# Reading a nanobody interface on 2-oxoglutarate carboxylase

The target is a bacterial 2-oxoglutarate carboxylase large subunit, represented by a short sequence that may be a single domain of it.

Target sequence: MATEVTVPMVGKIVNVLCKVGDKVAEDDQIATLEAMKMEMPIPAPTGGVIKEILVSAGQEVDADQVLAIIE

Starting nanobody: QVQLQESGGGLVQAGGSLKLSCTASGLIFSDSFFGWFRQIARKKREFVASINPDGDRTNYLDSVKGRFIISRDDAKNTLYLQMNSLKPEDTAVYYCAAVSLTGVAYHPDVSAYWGQGTQVTVSS

Structure prediction before any mutation:
């Protein structure tokens, strides 16, 4: 039921593009990650409603860290 | 299944050149970000170079800038690293990495994929 949106590799969150309660579709951009010296979008792996957001802009993150939960 | 396979490593004298290749399957190559990393035993993997999906933005570790050139050939699903003016401190296992940000045919998630690595040894 709940889907975790995870970080693909170590980096820094540039911004978070959704809020708790937002309805998203698969591939909608949830956040922007800086990794490999470039910014890359983090898309929703599935559609649903944003239940939790677990990171903030400027936060350093590790691989597999959970950014958000979609239900 | 996503698979990344590096090749082209070997032993080379300082000042020499090598070209690494990384073939990718099971992902949409044109939608992927790619990078090269390297690792000396028991140390963290170190970023070396990256290239965006369009191929028009490249980034480099400062110590390799001007000596290494990352490139991609989307028709061959292959990532390259041309390594020139090699130094003994470039000795490492080199890994290619891919970040697939859209659903791939079999595994629609956001994930980083890594190859098995290829050894580069630069002798003085």
């Amino acid at each position: 039921m709940a889907t975790e949106v995870t970080v693909p590799m170590v980096g820094k969150i540039v911004n978070v593009l959704c809020k708790v309660g937002d309805k998203v579709a698969e591939d909608d951009q949830i956040a922007t990650l800086e990794a490999m010296k470039m910014e890359m979008p983090i898309p929703a792996p599935t559609g649903g409603v944003i239940k939790e957001i677990l990171v903030s802009a400027g936060q350093e993150v590790d691989a597999d860290q959970v950014l958000a939960i979609i239900e | 299944q996503v698979q990344l396979q590096e090749s082209g490593g070997g032993l080379v004298q300082a000042g020499g050149s090598l070209k690494l290749s990384c073939t990718a399957s099971g992902l949409i190559f044109s939608d992927s970000f790619f990078g090269w990393f390297r690792q000396i035993a028991r140390k963290k993997r170190e970023f070396v170079a990256s290239i965006n999906p369009d191929g028009d933005r490249t980034n480099y570790l400062d110590s390799v800038k001007g000596r290494f050139i990352i490139s991609r050939d989307d028709a061959k699903n292959t990532l390259y690293l041309q390594m020139n003016s090699l130094k003994p401190e470039d000795t490492a296992v080199y890994y290619c990495a891919a970040v697939s940000l859209t659903g791939v045919a079999y595994h629609p998630d956001v994930s980083a994929y890594w190859g098995q690595g290829t050894q580069v040894t630069v002798s003085s």

The site combines loop residues P8, M9, M36 and K37 with strand residues M38, M40, P41 and P43, a largely nonpolar surface. Both chains are numbered sequentially, without an antibody numbering scheme.

At the start, the binder's framework residues F37, F47 and W114 cover the target's M9 and M36, while its Y60 backbone and D62 side chain hold K37. Its CDR1 and CDR2 loops meet the stretch from M36 to P41, and CDR3 lies across P8, M9 and M40 to P43.

All structures and outcomes here are computed predictions, not measurements. Each candidate carries binder mutations made on the incumbent, the best design so far, and is compared with it.

## F33L, T102L and G103S

Is this candidate predicted to outperform the incumbent?

Result: No, it falls far behind. The binder's F33 in CDR1 originally rests on the target's M38, M40 and P41, while T102 and G103 in CDR3 have no steady contact. The candidate has no reliable pose. Losing the aromatic ring may matter, but the CDR3 changes could also disturb their loop.

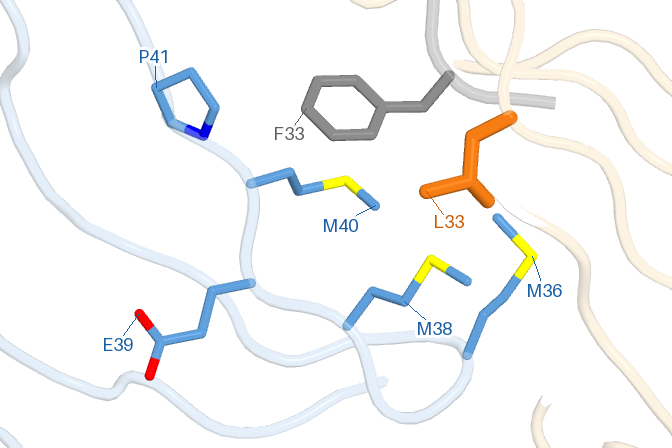
F33L near target M38, M40 and P41, with the old side chain gray, the new one orange and target residues blue. These views use one predicted model apiece and draw its polar contacts as dashes; some don't hold up in repeat predictions, and the text doesn't count them.

## N59W, L101M and P108Y

What happens to predicted binding?

Result: It likely stays put. In CDR2, W59 keeps the contact with target K37 and adds M38. In CDR3, M101 still meets P41, and Y108 lies against E26 and D27, but V99 loses target P8. The added contacts bring no net gain.

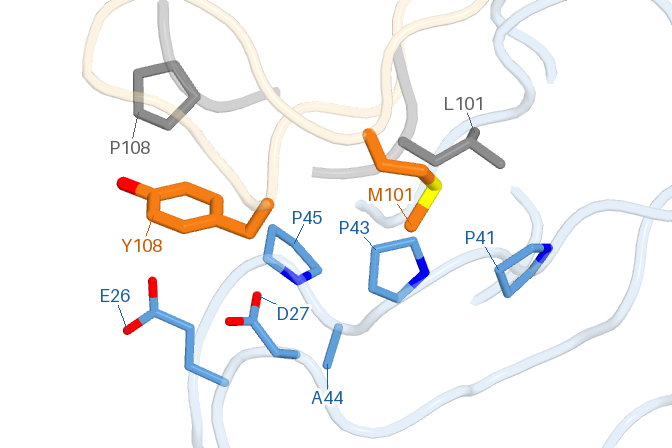
P108Y and L101M near target E26, D27 and P41, with the old binder laid onto the new pose.

## P108N

How would you characterise the effect on the modelled bound state?

Result: It is essentially unaltered. The binder's P108 only grazes target E26 and P45, and asparagine settles against P45. This position appears peripheral.

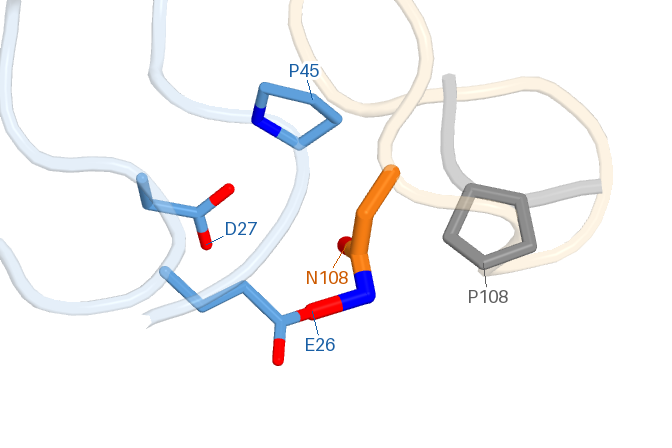
P108N near target E26, D27 and P45.

## S50D

Is the prediction better, worse or a tie?

Result: Worse, by a wide margin. The binder's S50 in CDR2 hydrogen-bonds to the backbone of target M36 and touches M36 and M38. With aspartate, no dependable pose emerges. A charge probably fits poorly among these methionines, and a carboxylate cannot donate a hydrogen bond as serine does.

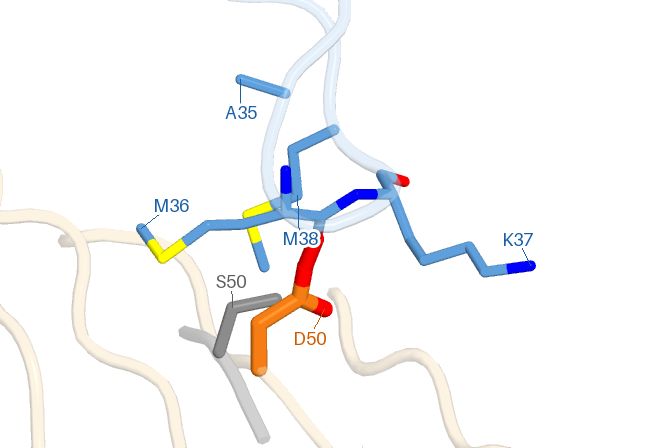
S50D near target M36, K37 and M38.

## D109Q

Does this mutation cost any predicted binding?

Result: No, it gains binding. The binder's D109 in CDR3 has no lasting contact. Glutamine hydrogen-bonds to the backbone of target E4 and T6 and to the T6 side chain, and rests on P45. Its longer, neutral amide can both donate and accept hydrogen bonds, which plausibly suits this exposed strand edge. D109Q joins the incumbent.

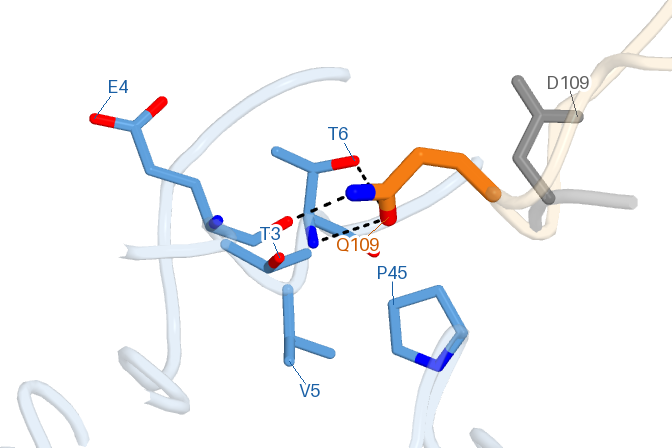
D109Q near target E4, T6 and P45.

## F33V, G35R and S50T

Is this candidate expected to bind better than the incumbent?

Result: No, it does far worse and cannot be placed with confidence. Valine removes the ring covering target M38 and M40. Arginine adds bulk and charge in CDR1, where G35 just brushes target M36, and threonine adds a methyl group at the hydrogen bond to M36. Any of these could be responsible.

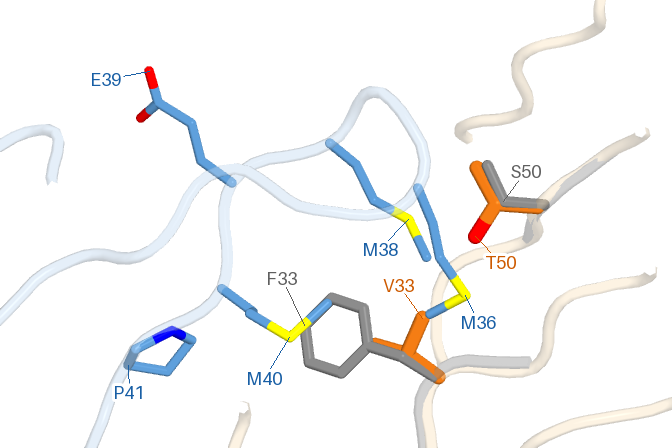
F33V and S50T near target M36, M38 and M40, with the variant laid onto the earlier pose.

## F33I, F34Y and L101M

What happens to binding in the model?

Result: It likely drops sharply. I33 touches target M36 and M38 instead of M38 and M40, Y34 stays marginal, and M101 keeps P41. The binder's N52 gains M38, but S50 loses it, and V99 loses P8 and M40. Weaker coverage of the methionine patch may explain the drop, though no single mutation is isolated.

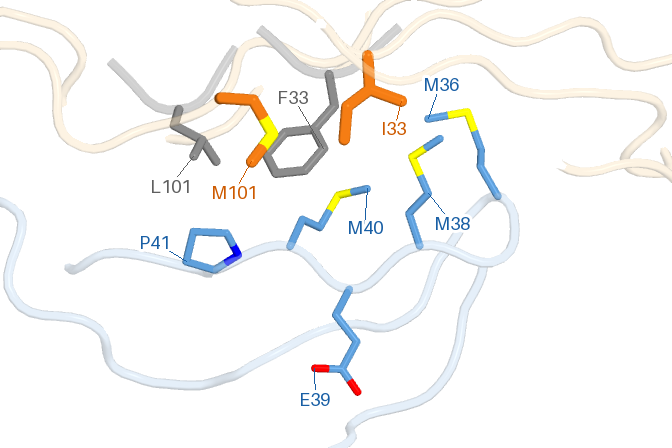
F33I and L101M near target M36, M38, M40 and P41.

## F33Y, V110A and S111H

How does the predicted bound state respond?

Result: It is stabilised. Y33 preserves the aromatic contact with target M38 and M40. In CDR3, the smaller A110 keeps P8 but releases P43, and H111 hydrogen-bonds to target D64, where serine only skimmed P8. That bond is a plausible contributor, but the gain belongs to the three mutations together. All are carried forward.

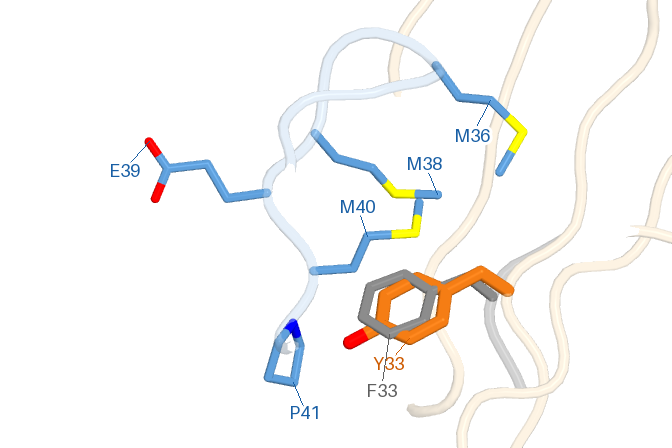
F33Y near target M38, M40 and P41.

## Y106K, P108S and A110L

Would you tag the prediction better, worse or a tie?

Result: A tie. Position 106 in CDR3 stays off the target. S108 hydrogen-bonds to target D27, and L110 adds P43 to its P8 contact, while the binder's L101 loses P41. The gains and the loss may offset each other.

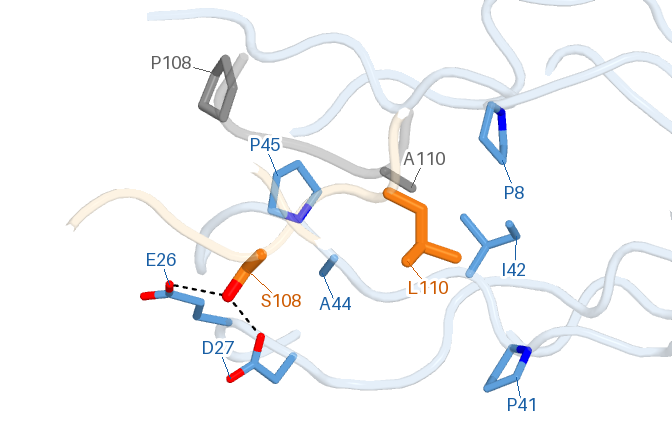
A110L and P108S near target P8, D27 and P41.

## G35Y

Is there a predicted cost to binding?

Result: Yes, a large one. The binder's G35 lies just within reach of target M36, and tyrosine leaves no credible pose. There is probably too little room here for a large side chain.

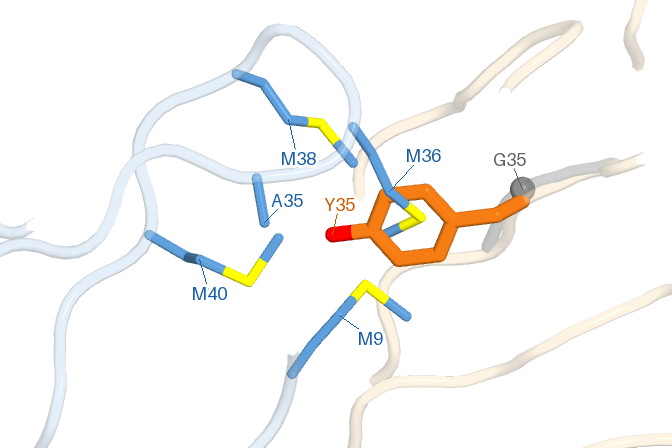
G35Y near target M9, M36 and M38, with the variant laid onto the earlier pose.

## Q109E

Does this candidate beat the incumbent in predicted binding?

Result: No, it underperforms. Glutamate retains the contact with target P45 but loses the hydrogen bonds to E4 and T6. It matches glutamine in length yet, like the original aspartate, is negative and lacks a side-chain donor. The neutral amide therefore seems to matter beyond reach alone.

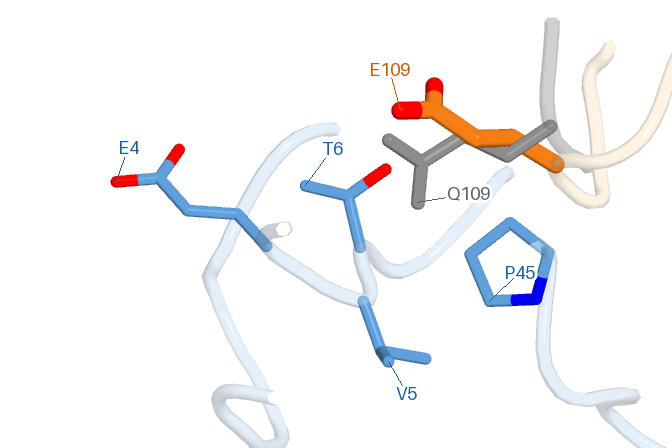
Q109E near target E4, T6 and P45.

## P108S

What is binding expected to do?

Result: It likely stays level. Serine, like proline, hardly reaches target P45. The hydrogen bond to D27 seen with Y106K and A110L does not appear, so it seems to depend on context.

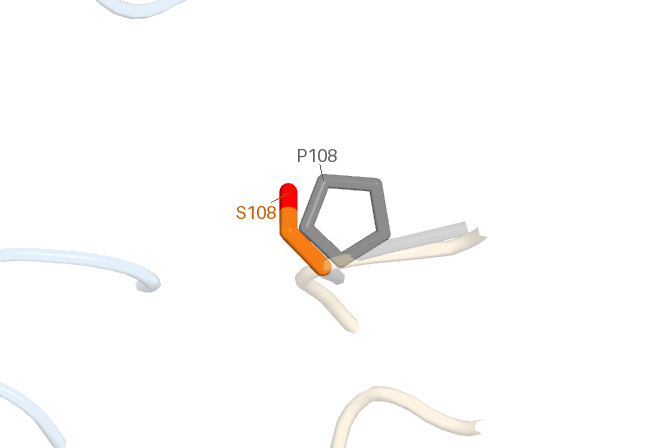
P108S, with no target residue close enough to be drawn.

## V99I, Y106K and H107S

What is the impact on the computed bound state?

Result: It is destabilised. In CDR3, I99 keeps valine's contacts with target P8, M9 and M40 and adds M36. Positions 106 and 107 have no steady contact before or after. The contacts do not explain the loss, though crowding at 99 or an altered loop shape could.

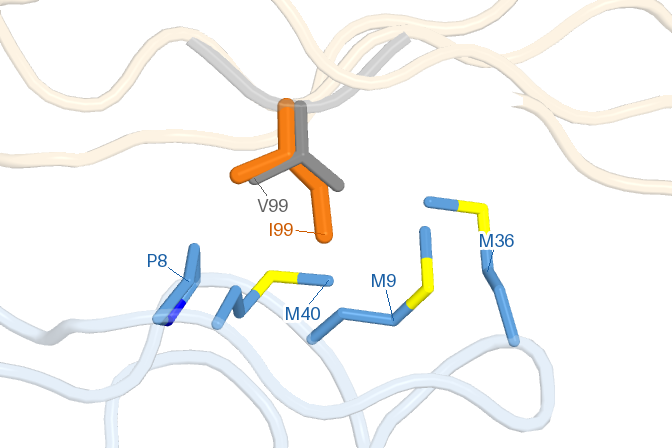
V99I near target P8, M9, M36 and M40.

## I51F, Q109Y and H111V

Which describes the prediction: better, worse or a tie?

Result: Worse, and greatly so. F51 in CDR2 remains at the fringe of target M38. Y109 trades the hydrogen bonds with E4 and T6 for bonds with E26 and D27, and lies on P43 and P45. V111 loses the bond to D64, and the binder's A112 shifts from M9 to P8. The new contacts apparently cannot replace the old ones, although F51 might also strain the fold.

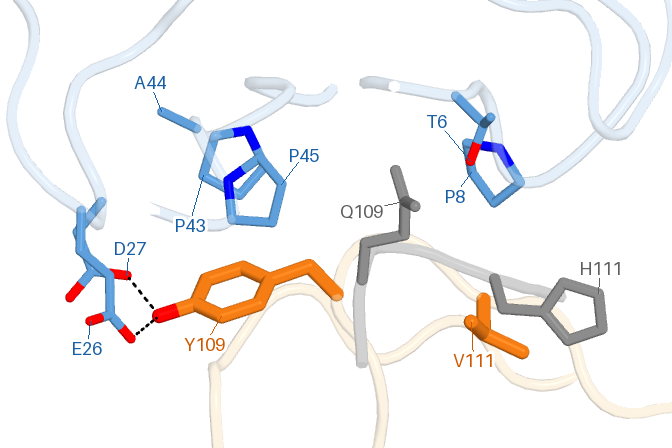
Q109Y and H111V near target T6, P8, E26 and D27.

## A110W

Does this mutation cost anything in modelled binding?

Result: Yes, binding weakens. Tryptophan keeps target P8 and adds P43, while the binder's L101 loses P41. Leucine shows the same exchange in a candidate that ties, so contacts alone do not account for this. The much larger ring may simply be harder to accommodate.

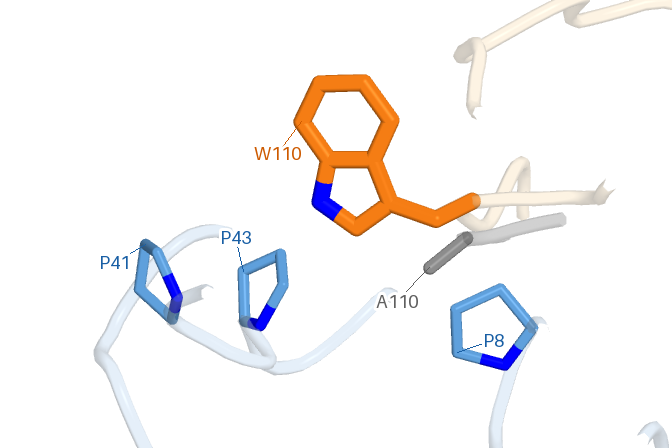
A110W near target P8, P41 and P43.

## Y106K

Is this candidate predicted to surpass the incumbent?

Result: No, it is on par. Neither tyrosine nor lysine steadily touches the target. This suggests that the earlier loss with V99I and H107S involves one or both of those mutations.

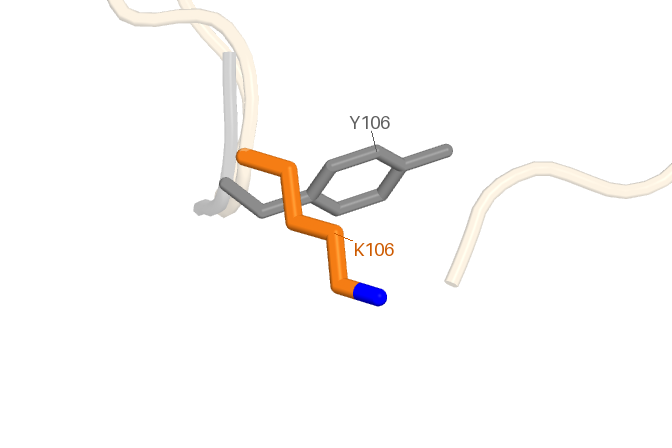
Y106K, with no target residue close enough to be drawn.

## The final design

The best design overall carries F33Y, D109Q, V110A and S111H. It is predicted to bind far better than the start, with a confidently modelled interface.

Final sequence: QVQLQESGGGLVQAGGSLKLSCTASGLIFSDSYFGWFRQIARKKREFVASINPDGDRTNYLDSVKGRFIISRDDAKNTLYLQMNSLKPEDTAVYYCAAVSLTGVAYHPQAHAYWGQGTQVTVSS

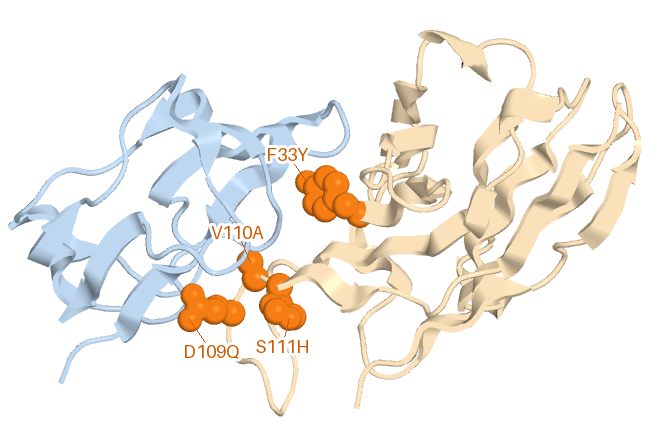
The final complex, with the target pale blue, the binder pale orange and the side chains that differ from the start as orange spheres.

## What this target wants

The predictions favor a close-fitting nonpolar core. On the binder, that means an aromatic residue at 33 over target M38 and M40, glycine at 35, and serine at 50 bonding to the M36 backbone. V99 and L101 cover the neighbouring prolines and methionines. The binder's F37, F47 and W114 also cover methionines, and Y60 and D62 anchor target K37, though these five are never varied.

Around that core, the predictions favor specific hydrogen bonds from CDR3. Glutamine at 109 pairs with target E4 and T6 and is the clearest single gain. Histidine at 111 reaches D64, beside a modest side chain at 110, though its benefit is seen only in combination. Positions 106 and 108 tolerate the changes tried without improving.

The predictions argue against bulk at 35, tryptophan at 110, and acidic residues at 50 or 109. Every candidate with an aliphatic residue at 33 also fares badly, always alongside other mutations. Extra contacts alone are a poor guide to predicted binding on this target.